# Mutating a nanobody against a PPOX class F420-dependent oxidoreductase

The target was a PPOX class F420-dependent oxidoreductase: MSAQLSDRAKALIDGKSFAVVSTIQPDGSPQSSVVWVKRDGEDILFSTVEGRRKHLNMVKDPRITLLVNPADSPYEYLEARGTVTLTREGGRELIDELAAKYRGVDTYTWDGPDDVRVVVRLTPSKVVGGI

The starting nanobody, numbered sequentially rather than by an antibody scheme, was: QVQLVETGGGLVQPGGSLRLSCAASGFSVDDYFMGWARQVPGKGLEWVSRINPAGTLYYQDSVKGRFTISRDNAKSTVYLQMNSLKPEDTAVYYCAKDDDTPGPEGYLWGQGTQVTVSS

Structure prediction before any mutation:
Amino acid sequence: MSAQLSDRAKALIDGKSFAVVSTIQPDGSPQSSVVWVKRDGEDILFSTVEGRRKHLNMVKDPRITLLVNPADSPYEYLEARGTVTLTREGGRELIDELAAKYRGVDTYTWDGPDDVRVVVRLTPSKVVGGI
Amino acid sequence: QVQLVETGGGLVQPGGSLRLSCAASGFSVDDYFMGWARQVPGKGLEWVSRINPAGTLYYQDSVKGRFTISRDNAKSTVYLQMNSLKPEDTAVYYCAKDDDTPGPEGYLWGQGTQVTVSS
């Protein structure tokens, strides 16, 4: 039950767009944060650290929404809804790749020494918005 | 406005104790990694201890068993209890809040409080 991304949606995700992720807190209320994103086919990837609020939320309830606008157009948007998988494998590689994409640096250097990077993979079940 | 204000530093003899406080405003301390880092003279900034939203505690090896991080969510305050202090613990101690954004710093810092351990 996966949804397909349009070519324009793929281009938006492949660029240096900032995305807003909304996760479900234990009391059912939303929690939103900003992430860097990349695409893997029809899947959308972003990075987090084990133990952050969004990570704890996604472990308990994997349903999220992810919203992206073009930087210069607040009236166009992509909203992807679906569930995520969380894996440690590839976590360091992903955050370094995202740092290269967005900041042009080889490695992301602001993690604490005990931080564990996690790959969050969103497989959209529904895609909405005017993209 | 997010603000972090450290207090509790000072001069103490080796083997003594201090309790650092970080008064936070503009956010809930239990929503973020919170922690303490220190700037040792002649060295870079190093992590000392952190606490995450779930209450998991993290310590660098050199302070385990001597330092205890804690928080009081009702008072919006994070503490570092420092026991059995050694001269090598002399540093400026900074409170830190994980910003949970993809920015270059990744943490927001307070102004720091000096801890001096000396005979």

All structures and binding effects were computed rather than measured, and may be mistaken.

## Trial 1: Position 53

The first mutation was P to Y at position 53, in CDR2. Versus the starting design, the variant was predicted to be a much weaker binder.

The proline had rested against R53 and L56 in a target helix. With tyrosine, no reliable bound arrangement emerged, suggesting that this site suited a compact, rigid ring better than a bulky aromatic one. The starting design remained the current lead.

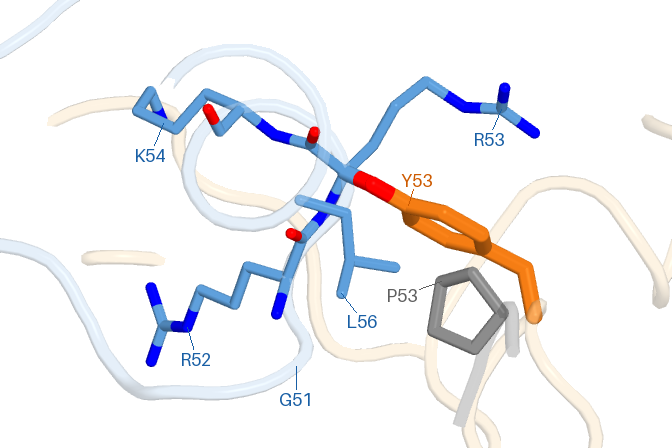
P to Y at position 53, with the old side chain gray, the new one orange, and target residues G51, R52, R53, K54 and L56 blue. Each close-up shows one of several predicted models, with close polar atoms joined by dashes; only those that persist from model to model count as bonds in the text.

## Trial 2: Position 53

After mutation of P to S at position 53, the complex was expected to form less readily.

Serine exchanged proline's helix packing for a hydrogen bond between its backbone and that of target G51. Other contacts appeared, including a salt bridge from binder D31 to target R53, but apparently did not repay the lost packing or rigidity. Proline was kept.

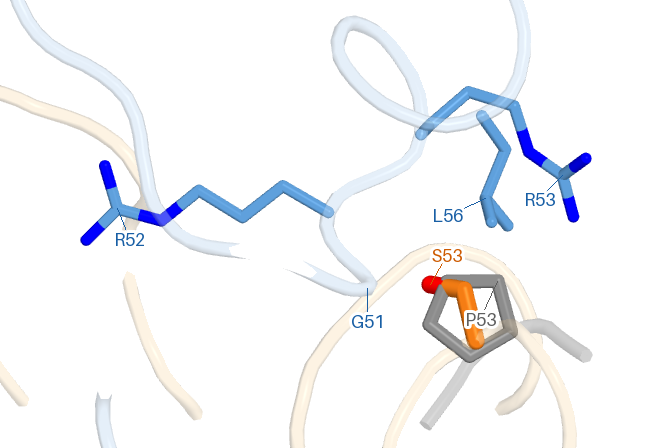
P to S at position 53, beside target G51, R52, R53 and L56.

## Trial 3: Position 50

The variant with R to H at position 50, in CDR2, was predicted to bind far worse.

Arginine had formed a salt bridge with D115 in an acidic target loop, and the variant could not be placed with confidence. Histidine, shorter and mostly uncharged, probably lacked the reach and charge this loop favored. It was discarded.

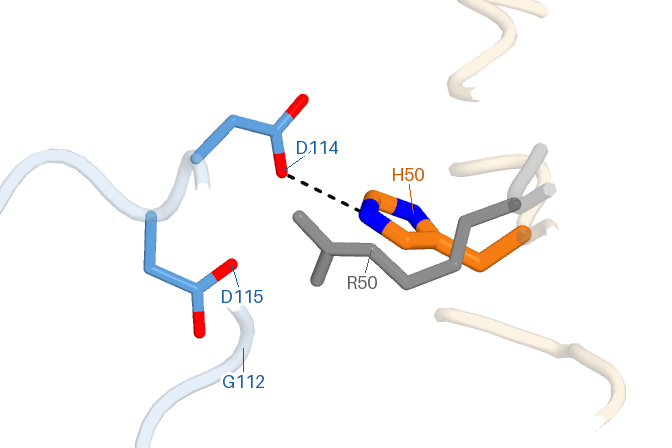
R to H at position 50, near target G112, D114 and D115.

## Trial 4: Positions 53, 100 and 106

This trial combined P to Y at position 53 with two CDR3 mutations, D to W at position 100 and G to Y at position 106. Computed affinity was far lower than the current lead's.

No dependable complex emerged. Tryptophan could not reproduce binder D100's salt bridges to target R52 and K54, while tyrosine added bulk where G106 had grazed target Y108 and W110. Because Y53 was damaging alone, the others' effects remained unknown. None was kept.

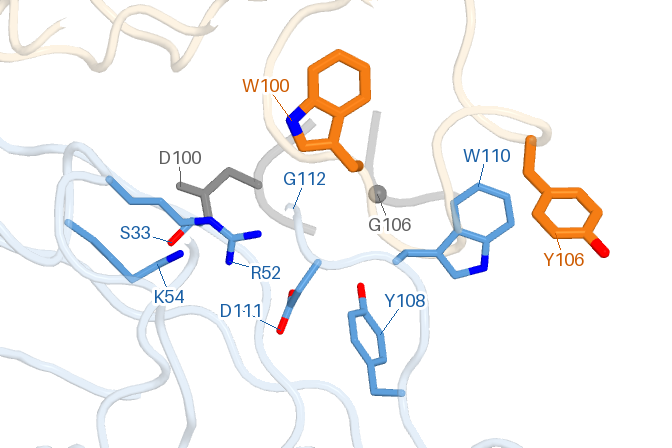
D to W at position 100 and G to Y at position 106, laid onto the earlier design's pose near target R52, K54, Y108 and W110.

## Trial 5: Position 50

With R to Y at position 50, predicted binding fell sharply.

Tyrosine lay against target G112 and hydrogen-bonded to target D115 and the D114 backbone. However, the salt bridge disappeared, as did binder P53's packing against target R53. Neutral hydrogen bonds seemed a poor substitute for positive charge beside this acidic loop, and arginine stayed.

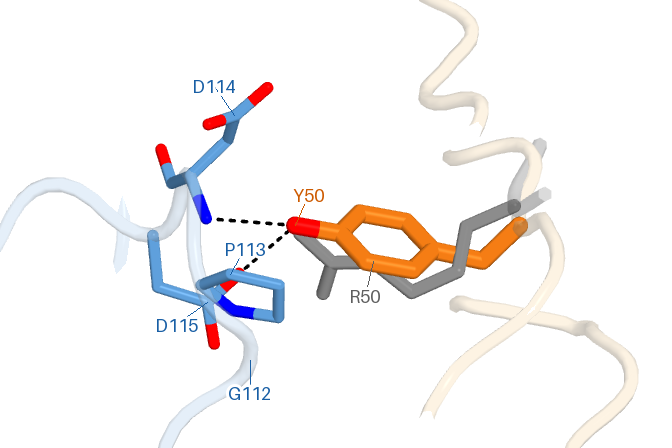
R to Y at position 50, beside target G112, P113, D114 and D115.

## Trial 6: Position 58

In the predictions, the variant with Y to K at position 58, in CDR2, looked like a much worse binder than the current lead.

Both side chains only brushed target D114, and lysine gained no salt bridge despite its complementary charge. The contacts did not explain the loss. Tyrosine was retained.

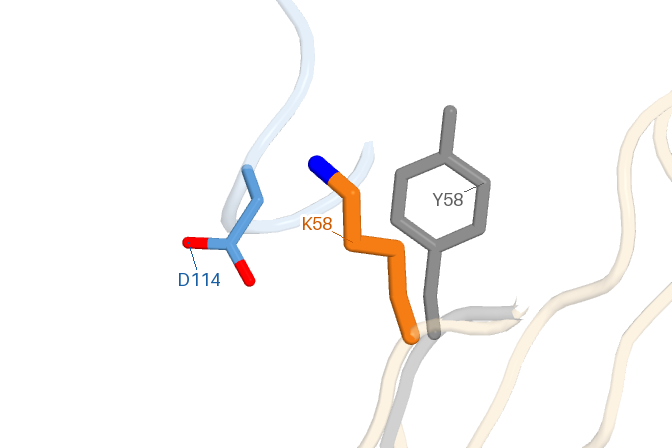
Y to K at position 58, near target D114.

## Trial 7: Position 99

The next mutation was D to N at position 99, in CDR3. Versus the current lead, this variant was predicted to be the stronger binder.

Neither residue touched the target consistently, so contacts offered no explanation. Removing a charge between binder D98 and D100 may have eased repulsion within the loop. The variant became the current lead.

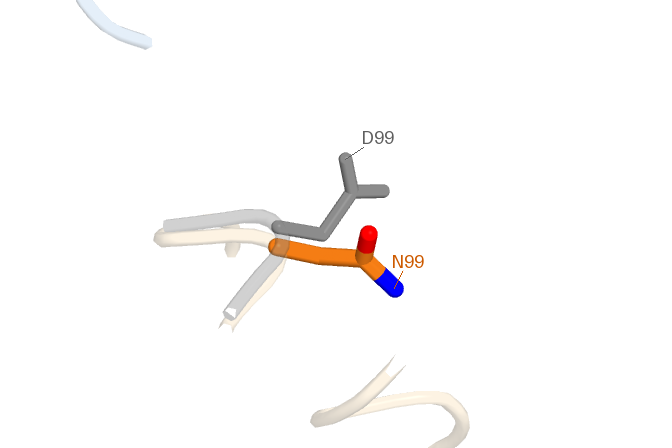
D to N at position 99, with no target residue close enough to draw.

## Trial 8: Position 33

After mutation of F to L at position 33, in CDR1, the complex was expected to form less readily.

Phenylalanine had lain against target G51 and R52, whereas leucine merely skimmed target D115. Binder N52 also lost its hydrogen bond to the target G51 backbone. These losses may have outweighed the contacts gained elsewhere, and leucine was dropped.

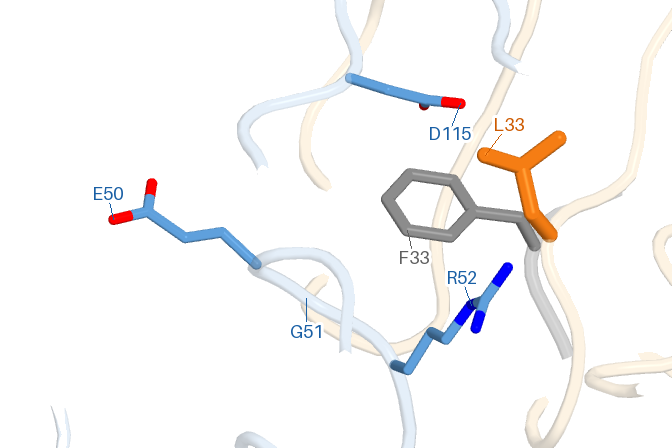
F to L at position 33, near target E50, G51, R52 and D115.

## Trial 9: Position 33

The variant with N in place of F at position 33 was modelled as binding worse.

The smaller, polar asparagine made only glancing contact with target G51 and R52, and binder N52 again lost its hydrogen bond. Nothing appeared to compensate, and the current lead stood.

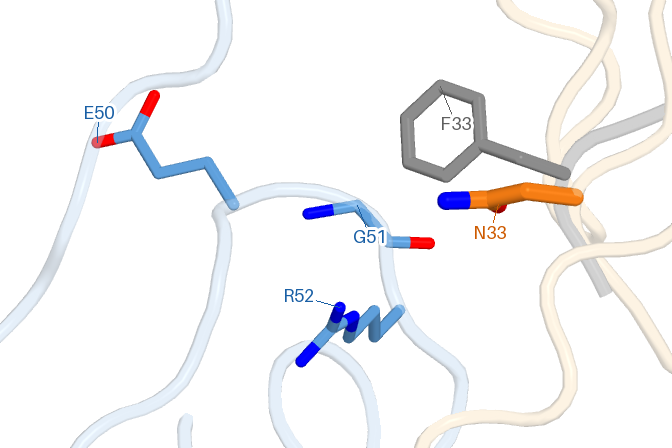
F to N at position 33, beside target E50, G51 and R52.

## Trial 10: Position 53

P to Y at position 53 recurred, now alongside binder N99. Predicted affinity was far lower than the current lead's.

Proline's fit against target R53 and L56 again gave way to an uncertain placement. N99 had evidently not made tyrosine tolerable, and proline stayed.

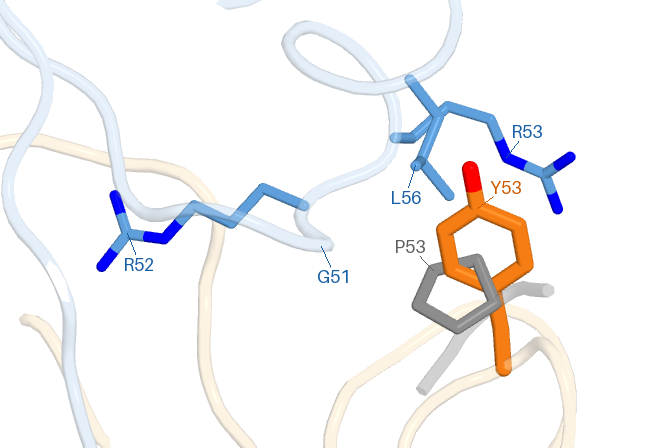
P to Y at position 53, near target G51, R52, R53 and L56.

## Trial 11: Position 33

With F to D at position 33, predicted binding rose.

The contacts explained this poorly. Aspartate sat near the like-charged target D115, binder R50 lost its salt bridge to that residue, and binder N52 lost its hydrogen bond. Binder D31 gained a salt bridge to target R53, but had also done so with leucine. Possibly the added negative charge suited the target's nearby basic stretch, R52 to K54. The current lead now carried D33 and N99.

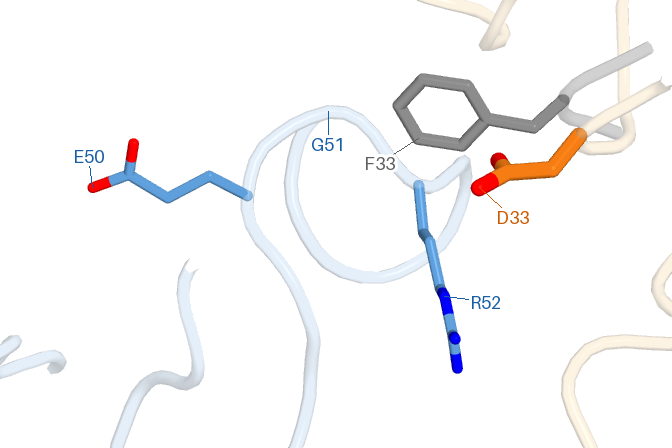
F to D at position 33, beside target E50, G51 and R52.

## Trial 12: Positions 50, 58 and 104

This trial combined R to G at position 50, Y to E at position 58 and P to A at position 104. As modelled, the variant looked like a far worse binder than the current lead.

Binder R50 had packed against target G112, Y58 against target P113 and D114, and CDR3's P104 against target R103 and W110. No convincing complex remained. Lost packing and a new acid facing an acidic loop were plausible causes, though the mutations' effects could not be separated. All were discarded.

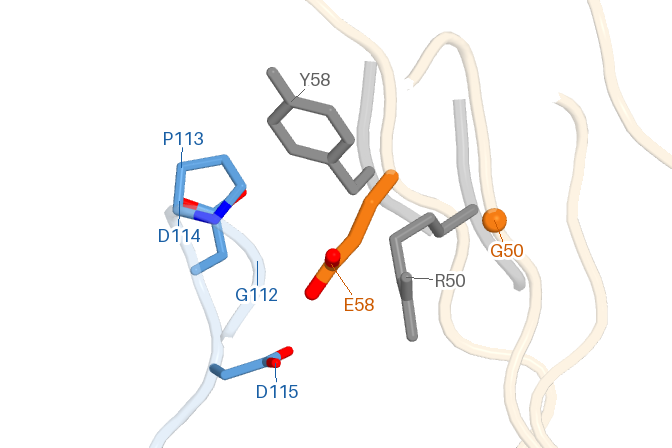
Y to E at position 58 and R to G at position 50, near target G112 to D115.

## Trial 13: Positions 30, 53 and 107

The mutations were D to Q at position 30, P to H at position 53 and Y to I at position 107. Versus the current lead, the variant was predicted to be much weaker.

In CDR1, Q30 lost aspartate's faint contact with target R53. Histidine packed along the target helix and hydrogen-bonded to its R53. In CDR3, isoleucine gave up tyrosine's packing against target W110 and its hydrogen bond to that backbone. Binder D33 gained a salt bridge to target R52, but binder D31 lost its bridge to target R53, and framework W47 left target P113. No single mutation could be blamed, and none was kept.

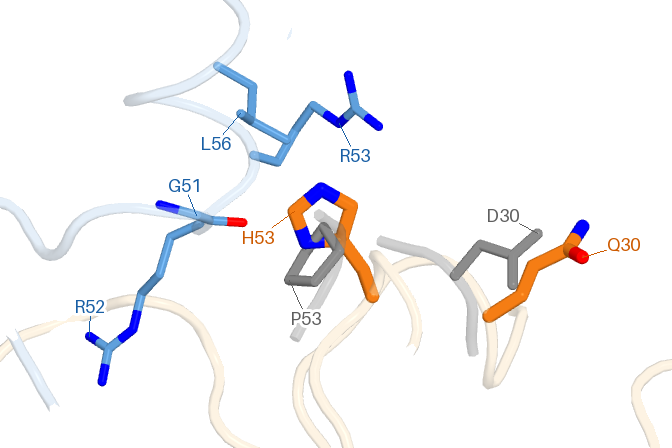
P to H at position 53 and D to Q at position 30, near target G51, R52, R53 and L56.

## Trial 14: Positions 33, 100 and 103

After D to E at position 33, D to R at position 100 and G to K at position 103, the complex was expected to form far less readily.

Binder D100 had paired with target R52 and K54, and G103 in CDR3 had hydrogen-bonded through its backbone to target Y108. The variant found no reliable placement. Charge reversal beside basic residues was a likely cause, although lysine's bulk or a longer acid near target D115 could have contributed. The current lead was unchanged.

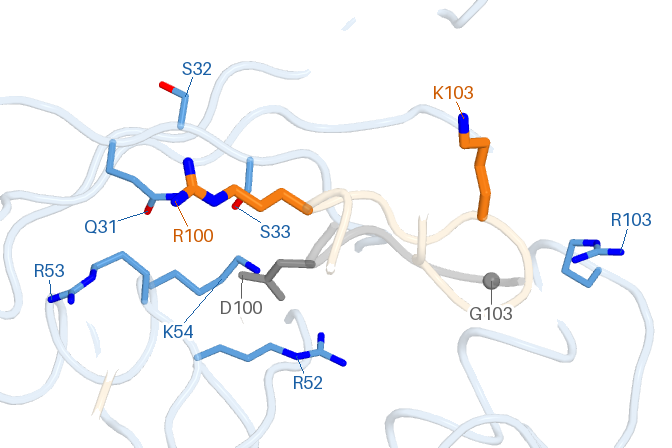
D to R at position 100 and G to K at position 103, with target residues including S33, R52, K54 and R103.

## Trial 15: Positions 33, 56 and 106

The variant with D to I at position 33, T to V at position 56 and G to A at position 106 was predicted to bind better.

Isoleucine lightly touched target V49, R52 and D115, removing the like-charge pairing, and binder R50 formed salt bridges with target D114 and D115. Position 56, in CDR2, made no lasting contact before or after, while A106 grazed target W110. Better charge pairing may have outweighed the loss of backbone hydrogen bonds to target G51 and K54, but no mutation was tested alone. All three were kept.

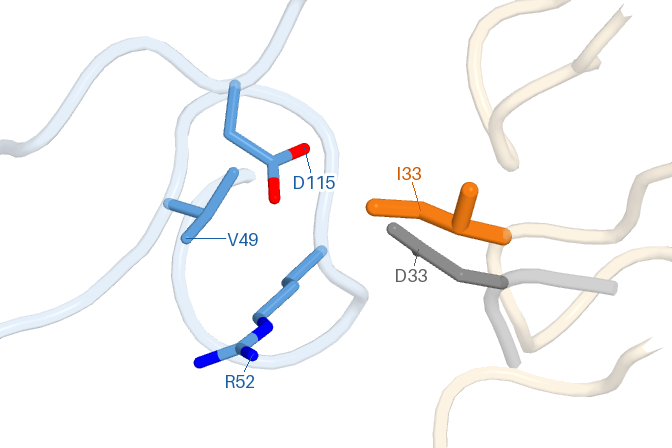
D to I at position 33, near target V49, R52 and D115.

## The resulting design

The best design overall came from trial 15: QVQLVETGGGLVQPGGSLRLSCAASGFSVDDYIMGWARQVPGKGLEWVSRINPAGVLYYQDSVKGRFTISRDNAKSTVYLQMNSLKPEDTAVYYCAKDNDTPGPEAYLWGQGTQVTVSS

It carried I33, V56, N99 and A106, and was predicted to bind far better than the starting nanobody, with a confidently modelled interface.

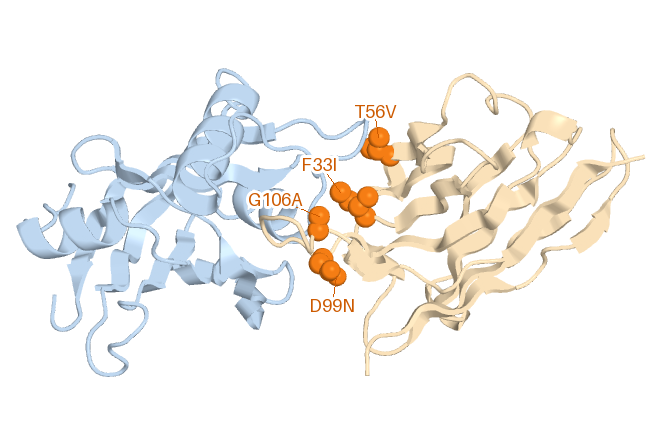
The final complex, with the target pale blue, the binder pale orange, and side chains that differ from the start as orange spheres.

## What the target wanted

The predictions favored complementary charge at two target patches. The basic stretch R52 to K54 was met by binder aspartates 31, 98 and 100, and the acidic D114 and D115 by a long, positive arginine at position 50.

Rings supplied much of the remaining interface. The binder placed a compact proline at 53 against target G51 and R52, P102 against target V35 and W36, and P104 against target R103 and W110. Its aromatic W47 and Y58 covered target P113, while Y107 hydrogen-bonded to the target backbone. Away from direct contact, asparagine was favored over aspartate at 99. Position 33 followed no simple rule: aspartate beat phenylalanine, leucine and asparagine did not, and isoleucine succeeded in combination.

The predictions argued against replacing binder R50, P53 or Y58 and, on the evidence of combined mutations only, against bulky or positive residues at position 100.